# Side chains at the interface of a minibinder and a SnoaL-like protein

Our target was a SnoaL-like domain-containing protein from Actinomycetes.

Target sequence: MTITADDRAAISELLAMHGHLIDAGELDRLDEVLTPDAIYDVTDLGAAPLVGVAACREAALALGEGNPLGHHVTNIVITESTPGRVFARSKGIGVNTDGTTGTVTYEDTITRSPAGWRISHRKVIARRAPLGG

Starting minibinder: SNPELKYAGEIGAKVLEKIVPKLAGELGTPPGRSMVRMNIEAQESLIANYEKQWAETDDPERKEILRKLRKEFMRILKKFQDLLA

Co-folded model of the target and the binder:
């Protein structure tokens, strides 16, 4: 399925907006980027999967000052599309308060709703060694 | 790393503890019950992943972290299962 150029732009903005909302502490707006039943799968990092937007909000609150200062997304590639659904792969880069950085790969399912595109599933994949390690 | 695994697991447990009463208040609705079932499935998968990691590592410190996290999430899983009982 071919999505429009406008859809591609909206998906890129959606992914960028997630980081902006977290960094600004606008956690009450996370339903603008996540579906209500979204799964934020952080099991590869050793954490419980976050089921639902409320759980995602609670995770940010629980991390408190342990949150990265900056949440950046790059290298966005739409890998396939089905009706009403887009799969995307991207890089997440966290800039921590002590100046260190972390990198992950996101594998996203993004679904169309009446209000626009939303992330319905995000798998966070740790990168522990170069070249696939 | 071991500190990262321990911290991530502990935050996850803290979040789930706070979610239990929110979901208990929504059990009278089909979406609320669906969220409980989704949480049970997610936690079962997490526990299995901890067991796999435990078997794969030779680091005794990491084994102990995984053992404690598994025990904690089994306790939390019981709370979610009890919501549907």
């Amino acid at each position: 399925m071919t999505i429009t150029a406008d859809d591609r732009a909206a998906i890129s903005e959606l992914l960028a907006m997630h980081g902006h909302l977290i960094d600004a502490g606008e956690l009450d707006r996370l339903d603008e980027v996540l579906t209500p039943d979204a799964i934020y799968d952080v099991t590869d990092l050793g954490a419980a999967p976050l089921v639902g937007v409320a759980a995602c909000r609670e995770a940010a609150l629980a991390l408190g000052e342990g949150n990265p200062l900056g949440h950046h997304v790059t290298n966005i590639v739409i890998t396939e599309s089905t009706p009403g659904r887009v799969f995307a792969r991207s890089k997440g880069i966290g800039v921590n308060t002590d100046g260190t950085t972390g990198t992950v790969t996101y594998e996203d399912t993004i679904t169309r709703s009446p209000a626009g595109w939303r992330i319905s599933h995000r798998k966070v994949i740790a990168r522990r060694a170069p070249l696939g390690g | 790393s071991n500190p990262e695994l321990k911290y991530a697991g502990e935050i996850g447990a803290k979040v789930l503890e706070k979610i239990v009463p929110k979901l208990a208040g929504e059990l009278g609705t089909p979406p609320g019950r669906s969220m409980v079932r989704m949480n049970i499935e997610a936690q079962e998968s997490l526990i299995a992943n901890y067991e796999k990691q435990w078997a794969e590592t030779d680091d005794p410190e990491r084994k102990e972290i995984l053992r404690k996290l598994r025990k904690e999430f089994m306790r939390i899983l019981k709370k979610f299962q009890d919501l549907l009982a």

Every structure and outcome here reflects how a prediction model saw the interface, and none came from the bench.

## Helices 2 and 3

We began with Y50→S on the binder's helix 2. The starting design could not be placed reliably on the target, so we could not say what the tyrosine touched. The variant was a poorer predicted binder and was set aside. Its placement was also uncertain, leaving no contacts to explain why.

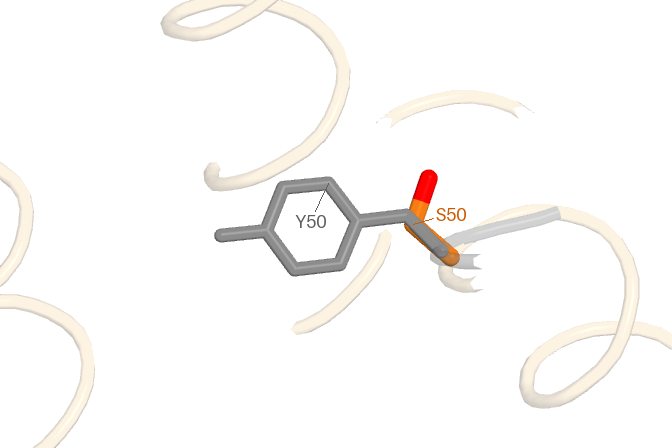
Y50→S, with the old binder laid onto the new pose, the old side chain gray, the new one orange, and no target residue near enough to appear in blue. In every panel, a dashed line is a polar contact in that particular model; some don't hold up in repeat predictions, and the text doesn't count them.

Trial 2 made M74→K on helix 3, again with no known partners for the old residue. Computed binding stayed about level. The model still found no convincing arrangement, and the start remained our working design.

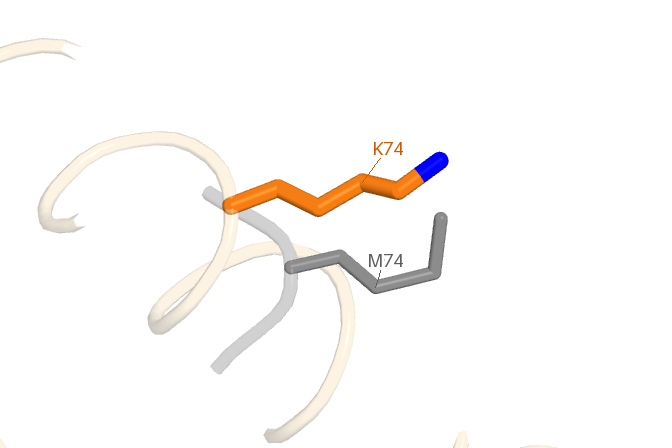
M74→K, with no target residue near enough to draw.

## Helix 1 and its neighbors

In trial 3, A8→F put an aromatic ring on helix 1, replacing an alanine whose contacts were unresolved. The result was a large predicted gain, and the swap was kept. The binder now had a defined position, with its F8 against target A47. The ring probably supplied nonpolar surface that a methyl group could not.

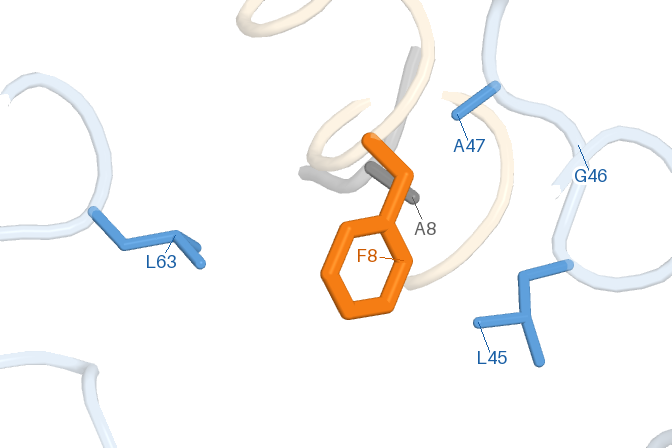
A8→F beside target L45, G46, A47 and L63.

Next door, trial 4 made G9→A, where the glycine only grazed target G46 and A47. Computed binding went up, and alanine joined the working design. It grazed the same pair, while binder F8 and F73 lost their packing on target A47 and A48, respectively. The contacts did not explain the gain, but alanine may have steadied the helix, as it often does in place of glycine.

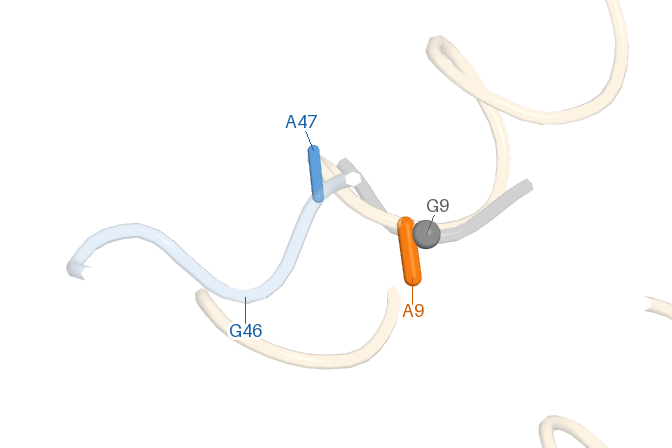
G9→A beside target G46 and A47.

Trial 5 tried I11→R at an isoleucine that rested on target A62 and L63. This was predicted to impair binding severely, so isoleucine stayed. The binder no longer had a dependable placement, plausibly because a charged group was costly to bury against that nonpolar patch of target helix.

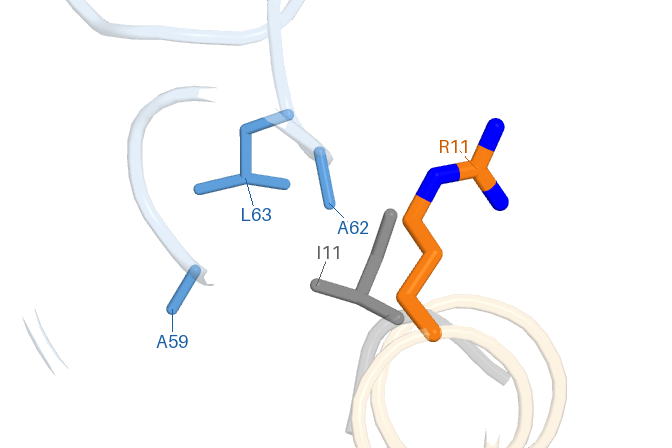
I11→R with target A59, A62 and L63.

Trial 6 paired I11→F, facing that same patch, with N39→W on helix 2, where the asparagine lay against target V51. The pair was far inferior by the score and was dropped. No reliable complex emerged. Either ring might have crowded the interface, but we could not tell which.

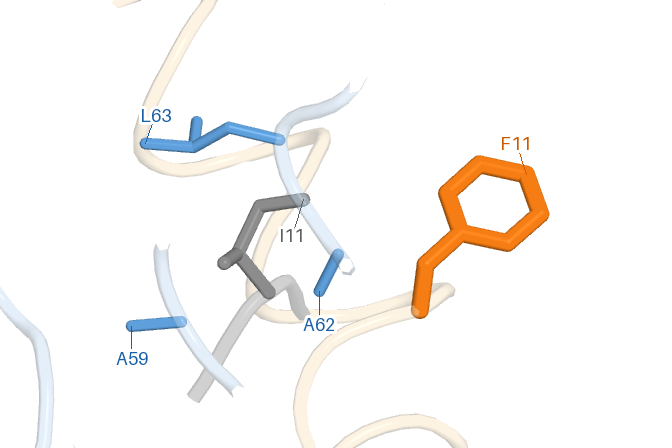
I11→F, laid onto the earlier design's pose, with target A59, A62 and L63.

## Across helices 1 and 2

Trial 7 combined K22→M on helix 1 with S45→I on helix 2. The lysine had formed a salt bridge with target E58, and the serine had no regular partner. This was a better predicted binder and became the working design. Binder M22 lay against target A54, and binder I45 brushed target T43. Added nonpolar contact may have outweighed the lost salt bridge, though neither swap was tested alone.

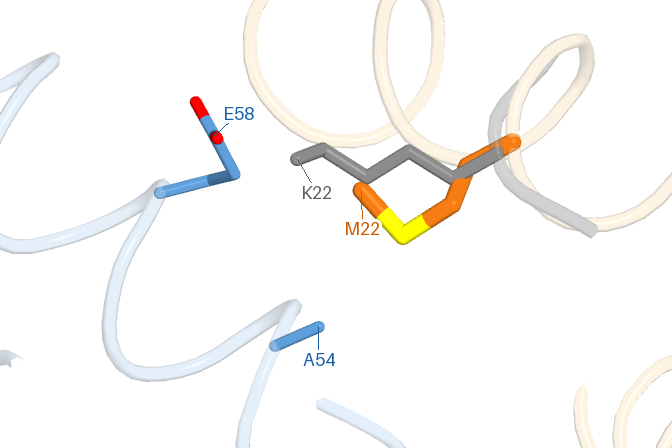
K22→M with target A54 and E58.

Trial 8 brought F8→L together with A42→T on helix 2. By then the phenylalanine leaned on target L45, and the alanine on target P49. Computed binding fell sharply, and neither swap was retained. Both new residues held those partners, and the threonine also reached target V51. Binder L46 and F73 picked up target P49 and A48, but binder E4 lost its salt bridge to target R128, and binder K18 and M22 left target E58 and A54. Either swap might have shifted how helix 1 sat.

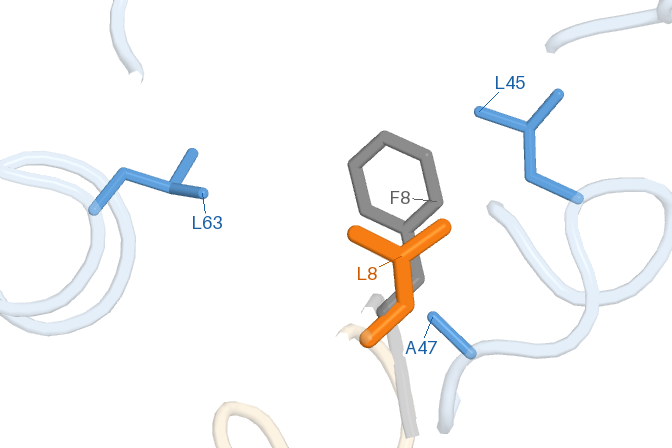
F8→L with target L45, A47 and L63.

With trial 9 we returned to Y50→S, now with the tyrosine hydrogen-bonded to the backbone of target G46. The predicted loss was large, and tyrosine stayed. The model could no longer settle on a placement. Serine also has a hydroxyl, but was presumably too short to bring it to that loop.

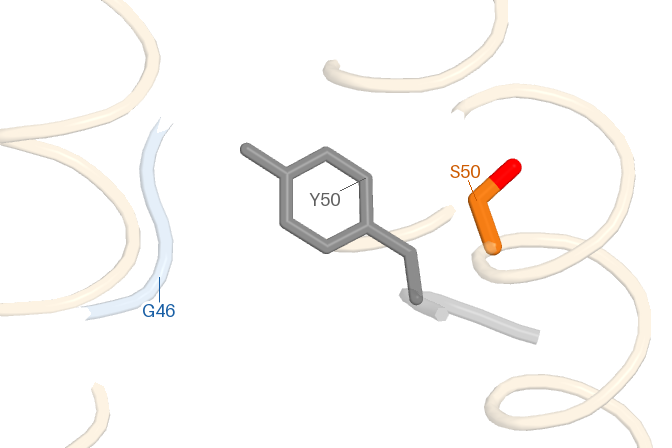
Y50→S with target G46.

Trial 10 made the single swap A42→I, at the alanine resting on target P49. It gave a much poorer predicted binder and was discarded. Isoleucine touched target I39, P49 and V51, and binder F8 and F73 regained target A47 and A48. Yet binder I11, K18 and L46 lost target A62, E58 and A47, respectively. A branched side chain here may have wedged the surfaces apart elsewhere, which would also fit the threonine variant.

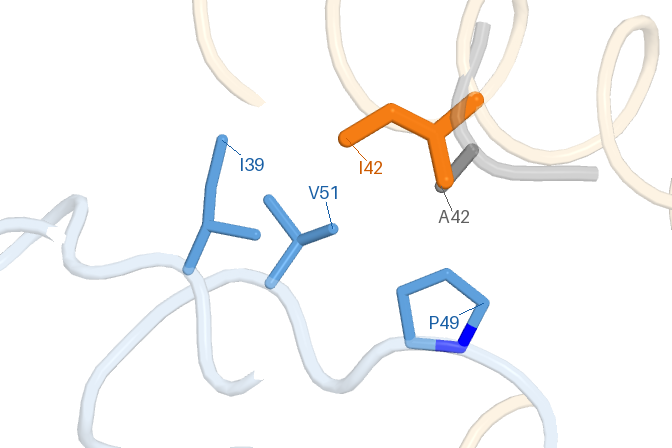
A42→I with target I39, P49 and V51.

## Along helix 1

Trial 11 coupled I11→M with M22→R. The isoleucine had contacted target A62 and L63, and the methionine target A54. Computed binding dropped steeply, and the working design stood. Both replacements kept the same partners, so the contacts offered no explanation. Extra flexibility at one site or charge at the other could have been responsible.

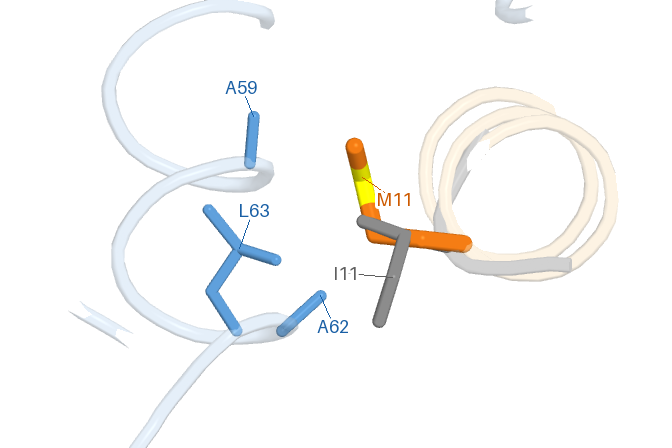
I11→M with target A59, A62 and L63.

In trial 12, M22→I changed only the methionine lying on target A54. The variant was inferior by the score and was not kept. Isoleucine made no lasting contact with the target, which suggested that reach mattered here as well as hydrophobicity.

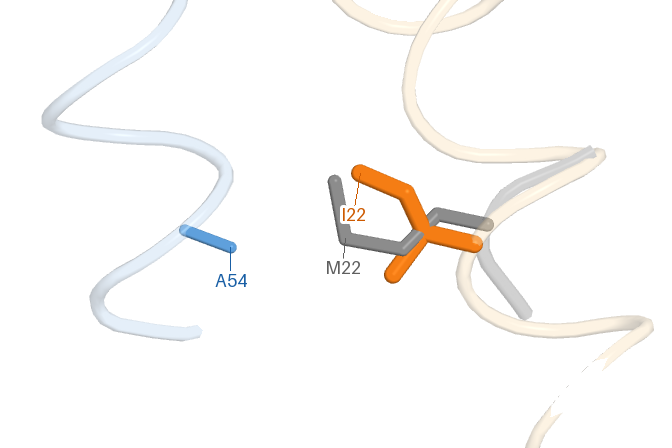
M22→I with target A54.

Trial 13 made two helix 1 swaps, L5→A and I19→K. The leucine had sat against target G46, and the isoleucine against target A54 and A55. Together they were predicted to impair binding greatly, and both were rejected. The binder's position became uncertain. Trimming one nonpolar side chain and putting a charge in place of another could each have hurt.

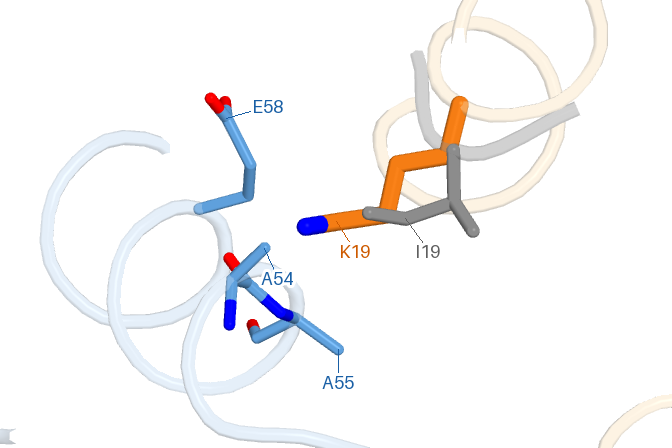
I19→K, laid onto the earlier design's pose, with target A54, A55 and E58.

## Helix 2 and the target's loop

Trial 14 joined S34→R with L46→A. The serine had no consistent target partner, while the leucine touched target A47 and A48. We saw a predicted gain, and both swaps were carried forward. The arginine showed no stable contact in this variant, and the alanine kept only target A48. A smaller side chain may have accommodated the loop, or the positive charge may have suited the acidic target.

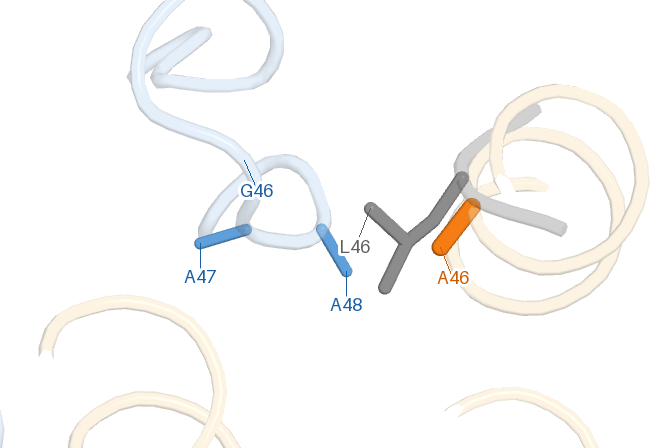
L46→A with target G46, A47 and A48.

Trial 15 tested N39→I at the asparagine beside target V51. Computed binding went down, so asparagine remained. Isoleucine still met target V51, and binder M35 gained target G52, but binder M22 lost target A54. Along with the earlier tryptophan variant, this hinted that the site had little tolerance for added nonpolar bulk.

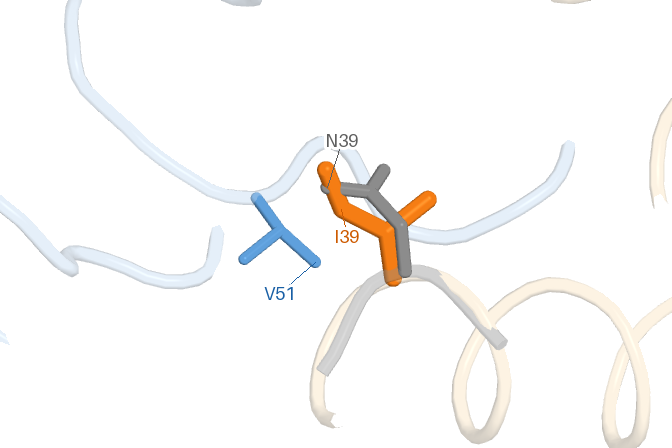
N39→I with target V51.

In trial 16, Q43→M replaced a glutamine that just skimmed target A48. The variant was about equal by the score and was not adopted. Methionine found no regular partner, and binder M22 again slipped off target A54. The glutamine's light contact had apparently contributed little.

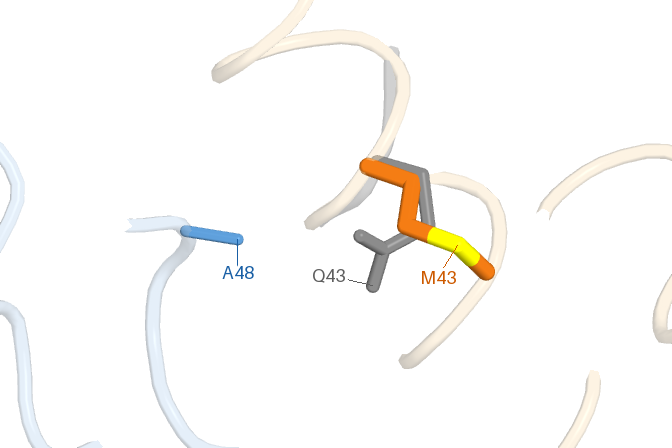
Q43→M with target A48.

Trial 17 tried Q43→V at the same glutamine near target A48. This was predicted to improve binding, and it was kept. Valine had no persistent target contact either, while binder M22 moved from target A54 to E58. Since methionine had made no difference, the benefit may have been an indirect effect of valine's compact shape.

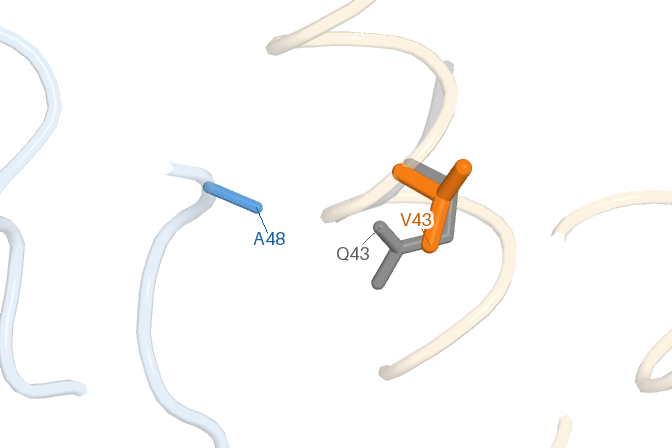
Q43→V with target A48.

## The whole interface

That variant was the best overall, and a far better predicted binder than the start. It carried A8→F, G9→A, K22→M, S34→R, Q43→V, S45→I and L46→A, and its interface was modelled with confidence.

Final sequence: SNPELKYFAEIGAKVLEKIVPMLAGELGTPPGRRMVRMNIEAVEIAIANYEKQWAETDDPERKEILRKLRKEFMRILKKFQDLLA

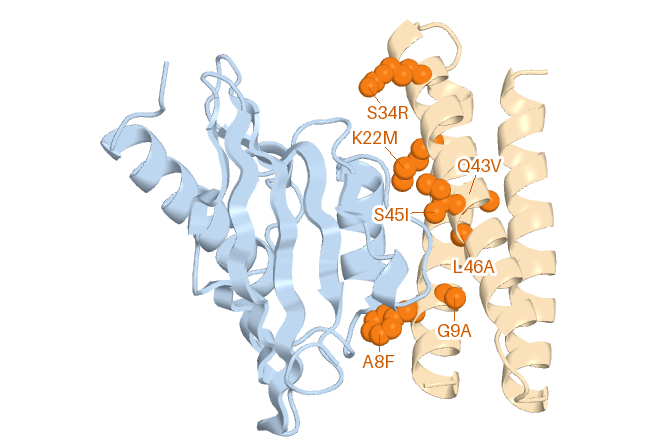
The final complex, with the target pale blue, the binder pale orange, and side chains that differ from the start as orange spheres.

So what did this target want? The predictions favored a largely nonpolar face on helix 1. Binder F8, the clearest single gain, lay on target L45, with binder L5 on target G46. Binder Y7, I11, V15, I19 and M22 covered the target helix from A54 to L63. Among the residues tried, isoleucine did best at binder position 11, methionine at 22 and alanine at 9.

On helix 2, the predictions favored small residues against the target loop, with binder A42 on target P49 and, less certainly, binder A46 on target A48. Binder M35, M38 and N39 gathered around target V51, binder I45 met target P49, and compact V43 helped without steady contact. Polar links completed the model: binder Y50 bonded to the backbone of target G46, and binder E4 and R34 formed salt bridges with target R128 and D37.

The predictions argued against charge at binder position 11, a shorter side chain at 22 or 50, and extra bulk at 39 or 42, even when that bulk added local contacts.